User: The target is an importin N-terminal domain-containing protein from Gnathostomata.

Target sequence: MPAIMTMLADHAARQLLDFSQKLDINLLDNVVNCLYHGEGAQQRMAQEVLTHLKEHPDAWTRVDTILEFSQNMNTKYYGLQILENVIKTRWKILPRNQCEVVKHRKQSM

Starting minibinder: ELEELLESAFEFFEEFARNNSDSGAASLFLRALRRVLELMKSIESSHGSHHSHIVRRIRREAERLAEDFYDFFRQ

In silico complex, binder last:
């Protein structure tokens, strides 16, 4: 059982932190469930994966999908944390040129 | 207050997306904001769930999100 759990945790990290692939909502929900209902190494691994995902600069691109398709309120809460973290770092989610164009148009009006 | 701030952010980026040809990042961010607003409306209409721990955590996080957007619009 521990070896199978370790393999699942490694799989979760690879899948959830690889932004070239579609988000696997069921996998994310399972990892979140491990955080809240798991024990020992499983819980610690879930926390590590979710912390790395939350701090990833591209994590905000997943939030639309998370909030739309997850039926787990703990996972939705996690999605809000991702979104707030990106907003606190400002402008990472918008290309700089596009932000400058918007500001100039609003100011000139 | 929370809904007002989120709605203001939503209107701003919606106008931007409509008027300036899509920024892919802006459009994706607006969809995430729309989901947050829908989640808050769902929670507010659910009479018994206001007392659960997760619902209170979600409200608090949405309040922090709205405050961060307020700072964004001041600039």
């Amino acid at each position: 059982m521990p070896a199978i759990m370790t393999m699942l945790a490694d799989h979760a990290a690879r899948q959830l932190l690889d932004f070239s692939q579609k988000l696997d909502i069921n996998l994310l929900d399972n990892v979140v469930n491990c955080l809240y209902h798991g024990e020992g190494a499983q819980q610690r691994m879930a926390q590590e994966v979710l912390t790395h995902l939350k701090e990833h600069p591209d994590a905000w691109t997943r939030v639309d999908t998370i909030l739309e398709f997850s039926q787990n309120m703990n996972t939705k809460y996690y999605g809000l944390q991702i979104l707030e973290n990106v907003i606190k770092t400002r402008w990472k989610i918008l290309p700089r040129n596009q932000c400058e164009v918007v500001k100039h148009r609003k100011q000139s009006m | 207050e929370l809904e007002e701030l989120l709605e203001s952010a939503f209107e701003f980026f919606e106008e931007f997306a409509r008027n300036n040809s899509d920024s892919g990042a802006a459009s994706l961010f607006l969809r995430a904001l729309r989901r947050v607003l829908e989640l808050m409306k769902s929670i507010e209409s659910s009479h018994g769930s206001h007392h659960s721990h997760i619902v209170r955590r979600i409200r608090r996080e949405a309040e922090r999100l709205a405050e961060d957007f307020y700072d964004f619009f001041r600039q």

Expert: All structures and binding outcomes here are computed predictions, not measurements.

User: What does A32N do to the binder in the first trial?

Expert: Computed binding goes down sharply. The binder's Ala32, in helix 2, sits against the target's Val63 and Leu83, and with asparagine no reliable complex is predicted. A larger, polar side chain probably fits this hydrophobic spot poorly. The starting design remains the current lead.

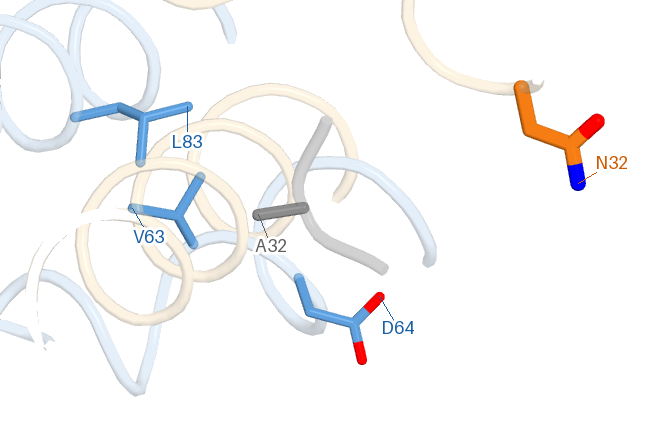
A32N overlaid on the earlier pose, with the old side chain gray, the new one orange, and target Val63, Asp64 and Leu83 blue. These views use one predicted model apiece and draw its polar contacts as dashes; the description keeps to bonds found in a majority of the models.

User: What about R64Y with Q75Y?

Expert: The pair ranks far lower and is dropped. Arg64 in binder helix 3 forms a salt bridge with target Glu84, while the binder's terminal Gln75 has no stable contact. The variant has no dependable placement, perhaps because the charge pair is lost, though neither substitution is tested alone.

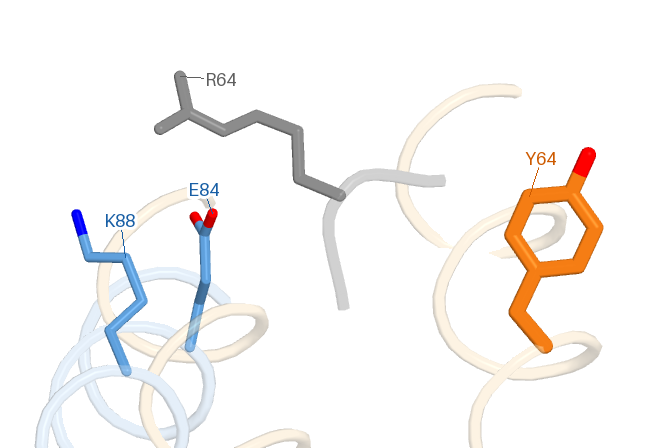
R64Y overlaid on the earlier pose, beside target Glu84 and Lys88.

User: And F12L together with I58L?

Expert: They are expected to hurt badly, so neither stays. The binder's Phe12, in helix 1, touches target Val102, and its Ile58, in helix 3, meets target Met73, Tyr77 and Leu80. With both leucines, the binding mode becomes uncertain. Leucine is hydrophobic too, which suggests that shape matters at one or both sites.

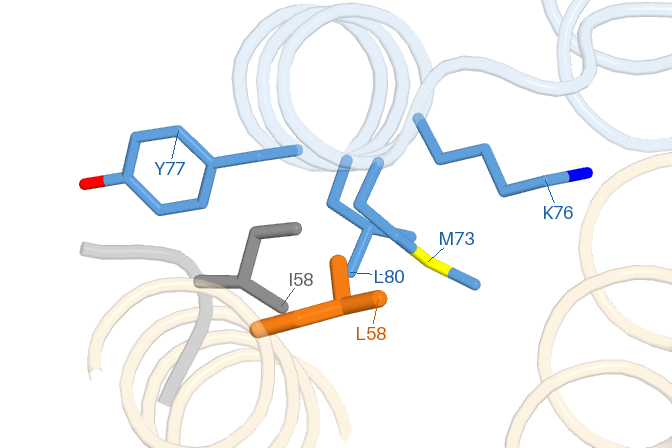
I58L with target Met73, Lys76, Tyr77 and Leu80.

User: How does V36F fare?

Expert: It ranks far lower and is discarded. Val36 in binder helix 2 rests on target Leu80, whereas phenylalanine yields no convincing complex. The ring is probably too bulky for the space.

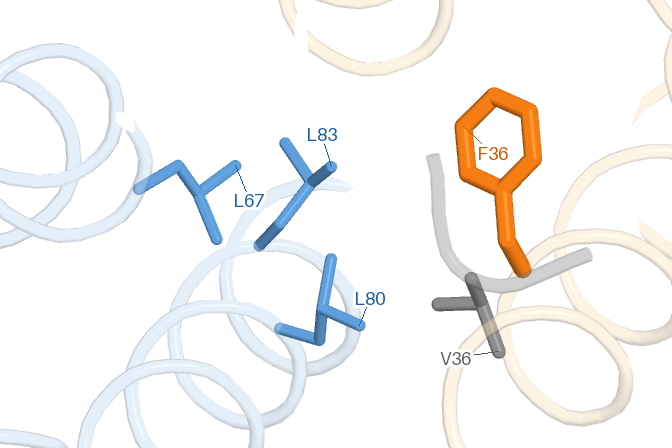
V36F with target Leu67, Leu80 and Leu83.

User: What happens with E15D and D68G?

Expert: Computed binding is about unchanged, and the current lead stands. Binder position 15, in helix 1, has no lasting contact either way. In helix 3, Asp68 touches target Ile87 but lies near the negative Glu84. Glycine only grazes Ile87, and the binder shifts. Reduced repulsion may offset lost packing.

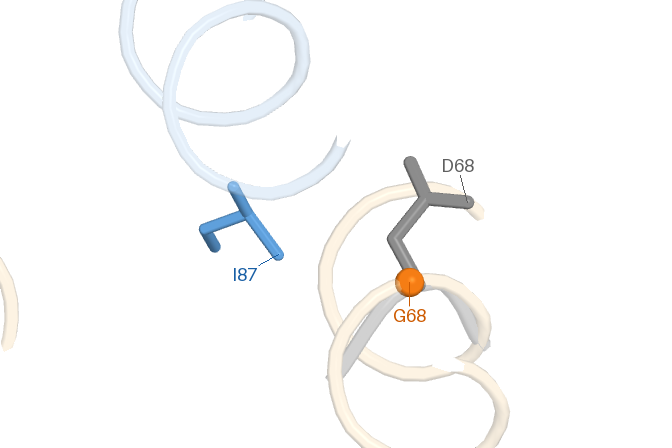
D68G near target Ile87, with the old binder overlaid on the new pose.

User: What about N20Q plus R31A?

Expert: Computed binding goes down steeply, so both are set aside. The binder's loop residue Asn20 has no regular partner, but its Arg31, in helix 2, forms a salt bridge with target Asp64. The variant cannot be placed reliably. Losing that bridge is a plausible cause, though the trial does not isolate it.

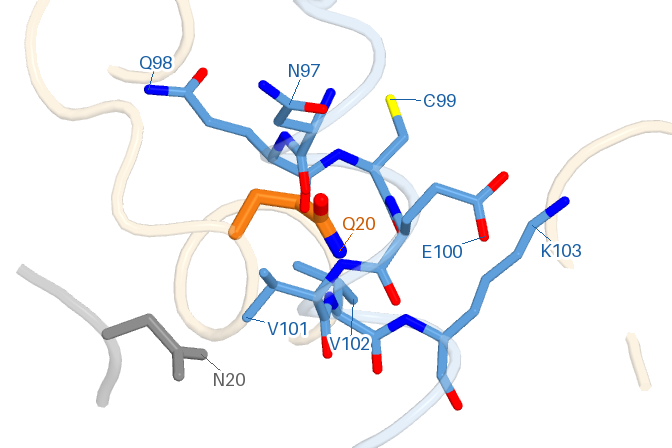
N20Q overlaid on the earlier pose, beside target residues Asn97 through Lys103.

User: And R35N alone?

Expert: This substitution is expected to hurt greatly and is not kept. Arg35 in binder helix 2 lies against target Leu67 and makes salt bridges with Asp64 and Glu68. Asparagine leaves the complex uncertain, probably because it lacks the reach and charge for this acidic patch.

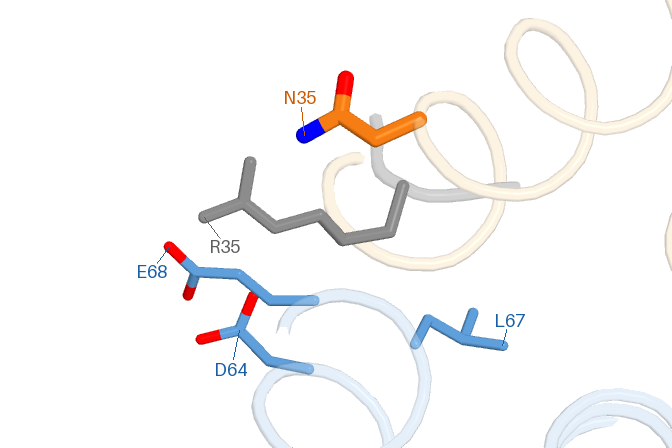
R35N overlaid on the earlier pose, with target Asp64, Leu67 and Glu68.

User: What does E61V do?

Expert: It ranks about level and is not adopted. Glu61 in binder helix 3 touches target Tyr77, Leu80 and Gln81, close to the like-charged Glu84. Valine keeps the first two contacts and removes the charge. Elsewhere, binder Glu15 gains a salt bridge to target Arg105, and binder Ala32 meets target Asp64. Gains and losses may cancel.

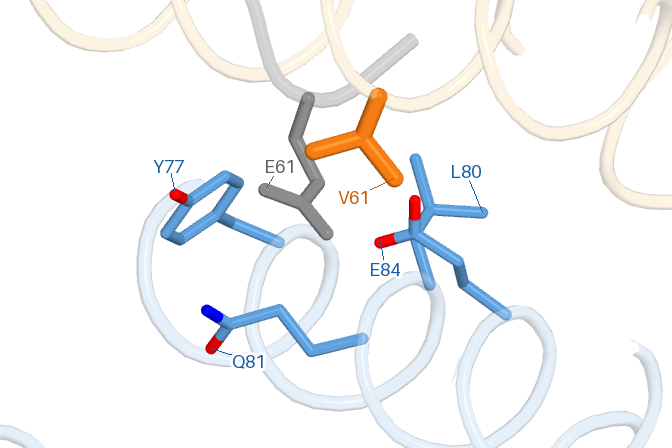
E61V with target Tyr77, Leu80, Gln81 and Glu84.

User: How about I43R?

Expert: It ranks far below the starting design, which is still the current lead. Ile43 in binder helix 2 leans on target Met73, and arginine gives no trustworthy arrangement. A charged side chain seems a poor partner for this nonpolar contact.

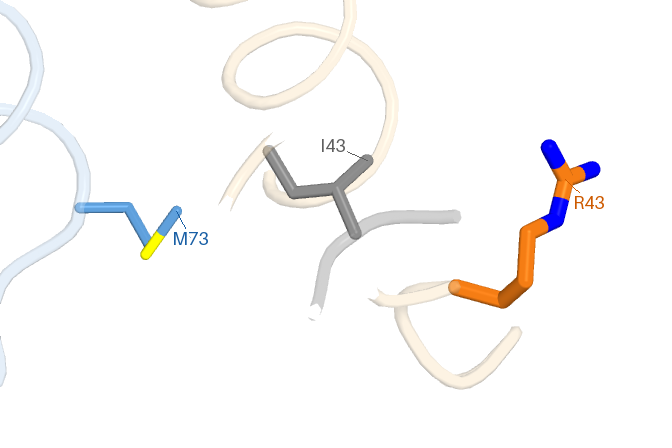
I43R beside target Met73.

User: What comes of F29M with R35K?

Expert: Computed binding goes up, making this the current lead. Both sit in binder helix 2. Phe29 contacts target Trp60, Leu83, Ile87 and Ile93; methionine keeps the first two and reaches Trp91. Lys35 lies along target Asp64, Leu67 and Glu68, here without arginine's salt bridges. Binder Ala32 gains target Asp64, while binder Phe13 loses target Leu94. Flexible methionine may suit the hydrophobic patch better, but either substitution could be responsible.

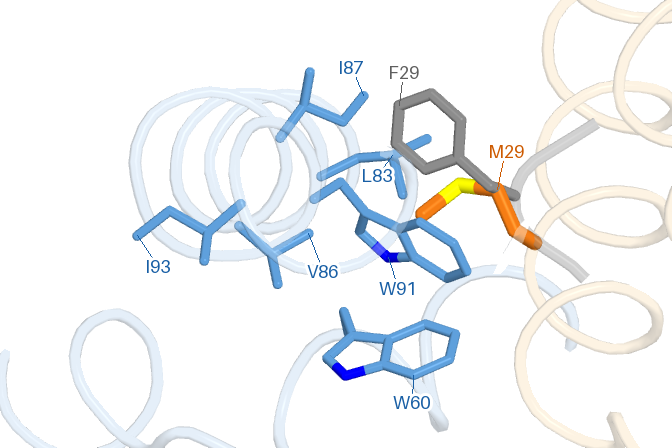
F29M with target Trp60, Leu83, Val86, Ile87, Trp91 and Ile93.

User: And K35R with F72V?

Expert: The variant ranks far lower and is dropped. In the current lead, binder Lys35 meets target Asp64, Leu67 and Glu68, and Phe72 in binder helix 3 touches target Pro95. Afterward, no clear binding mode emerges. Arginine is tolerated in the starting design, so suspicion falls on the lost aromatic ring, without proof.

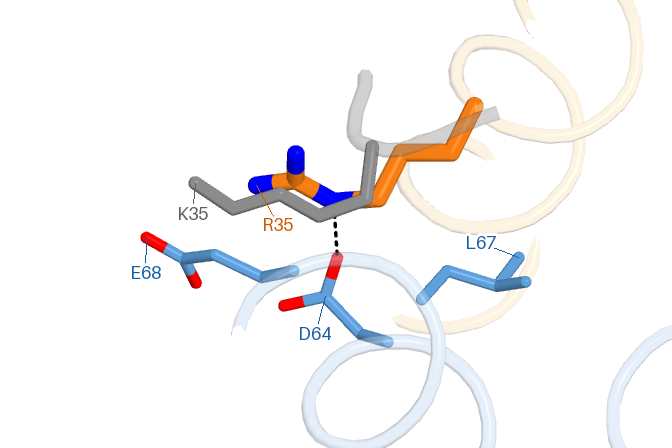
K35R with target Asp64, Leu67 and Glu68.

User: What about S21P and F69M?

Expert: Together they are expected to help, and both join the current lead. Binder loop position 21 has no persistent contact before or after, and position 69 in helix 3 touches target Ile87 either way. These contacts do not explain the gain, though proline might stiffen the loop.

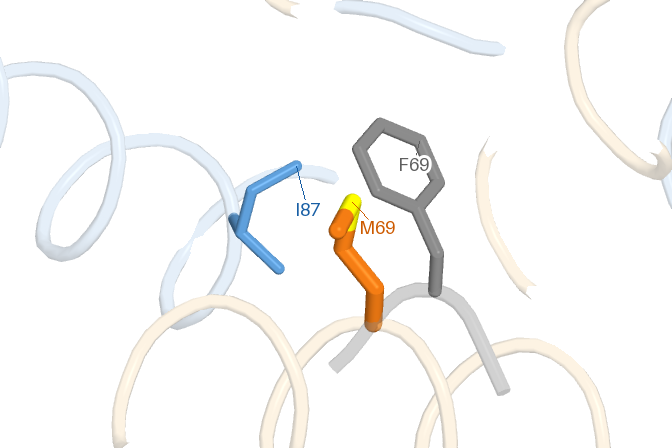
F69M beside target Ile87.

User: How do L28F and R57N fare?

Expert: Computed binding goes down, so neither is carried forward. Binder position 28, in helix 2, still touches target Trp60 and Thr61, and position 57, in helix 3, still meets target Tyr77. However, binder Met29 loses Trp60. The larger ring may crowd that contact, although shortening Arg57 could also matter.

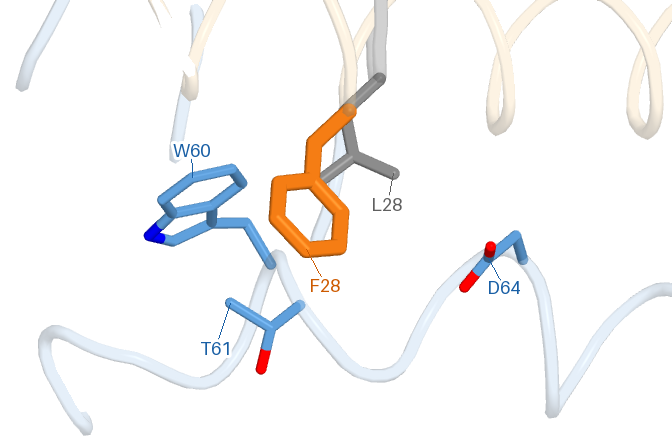
L28F with target Trp60, Thr61 and Asp64.

User: What does M29Y do alongside I58L?

Expert: The combination is expected to hurt severely and is discarded. Binder Met29 contacts target Trp60, Leu83 and Ile87, while binder Ile58 contacts target Met73, Tyr77 and Leu80. The variant's placement is unreliable. Tyrosine's hydroxyl may be hard to bury, but I58L also appears in an earlier steep drop.

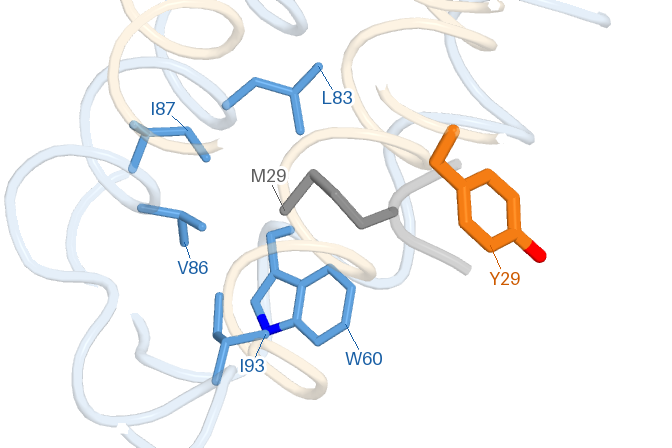
M29Y overlaid on the earlier pose, with target Trp60, Leu83, Val86, Ile87 and Ile93.

User: And K35E with E61D?

Expert: They rank far lower, leaving the current lead in place. Binder Glu35 keeps lysine's contacts with target Leu67 and Glu68 but puts negative charge beside the latter. Binder Asp61 keeps target Tyr77 and Leu80, loses Gln81 and stays near Glu84. New packing of binder Met29 on target Trp91 and binder Arg31 on target Asp64 does not compensate. Repulsion at position 35 probably contributes.

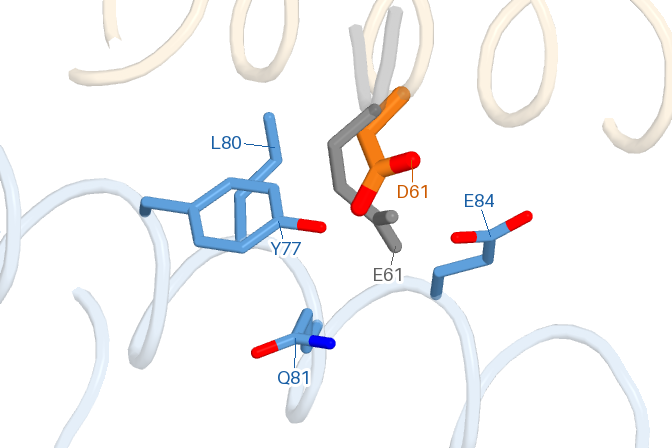
E61D with target Tyr77, Leu80, Gln81 and Glu84.

User: What happens with S23D?

Expert: It ranks higher and becomes the current lead. The binder's loop residue Ser23 has no consistent partner, whereas aspartate lies against target Arg96 and forms a salt bridge. That charge pair probably explains the gain, even though binder Ala32 loses touch with target Val63.

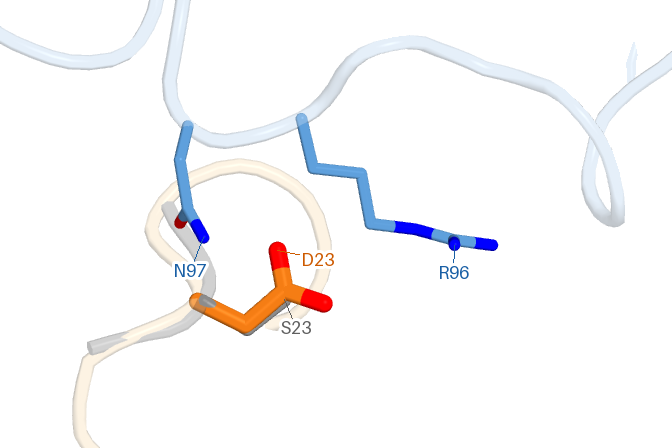
S23D near target Arg96 and Asn97, with the old binder overlaid on the new pose.

User: What about A25K with M29Y?

Expert: Computed binding goes down heavily, and neither is kept. In binder helix 2, Ala25 nestles against target Trp60, Arg96 and Val102, and Met29 against target Trp60, Leu83, Ile87 and Trp91. No credible complex is predicted afterward. Lysine may crowd its site and repel Arg96, and tyrosine may be too polar, but their effects cannot be separated.

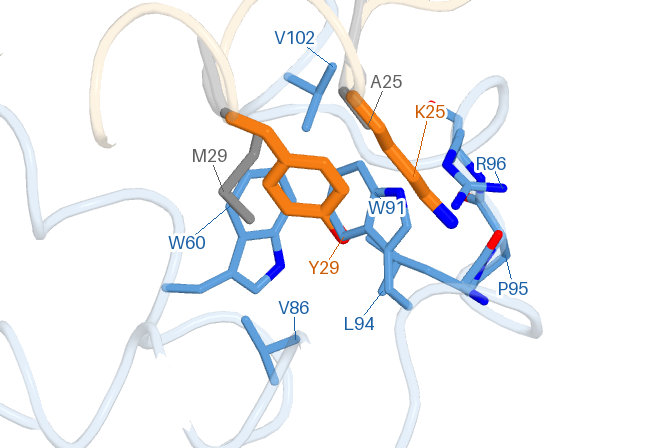
M29Y and A25K overlaid on the earlier pose, with target residues including Trp60, Trp91, Arg96 and Val102.

User: Which design is best overall?

Expert: The one carrying S21P, S23D, F29M, R35K and F69M ranks highest, far above the start, and its interface is predicted with confidence.

Final sequence: ELEELLESAFEFFEEFARNNPDDGAASLMLRALRKVLELMKSIESSHGSHHSHIVRRIRREAERLAEDMYDFFRQ

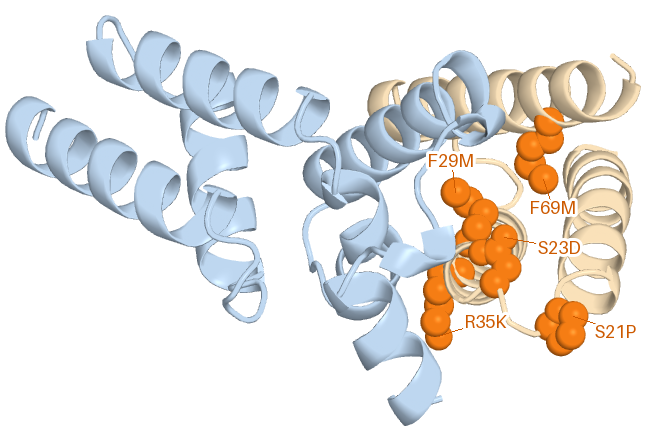
The whole final complex, with the target pale blue, the binder pale orange, and side chains that differ from the start as orange spheres.

User: What does this target want from a binder?

Expert: The predictions favor a closely fitted hydrophobic face on helices 2 and 3. Binder Met29 sits among target Trp60, Leu83, Ile87 and Trp91, flanked by the binder's small Ala25 and Ala32 and its Leu28. The binder's branched Val36, Ile43 and Ile58 cover target Met73, Tyr77 and Leu80, and its aromatic Phe72 meets target Trp91 and Lys92.

Around that face, they favor complementary charges: binder Arg31 and Lys35 opposite target Asp64 and Glu68, and binder Asp23 opposite target Arg96. Binder positions 61 and 68 appear more tolerant, accepting valine and glycine respectively.

They argue most directly against asparagine at binder position 32 or 35, a bulky ring at 36 and arginine at 43. Paired trials also suggest avoiding lysine at 25, phenylalanine at 28, tyrosine at 29, negative charge at 35, leucine at 58, and the loss of Arg31, Arg64 or Phe72.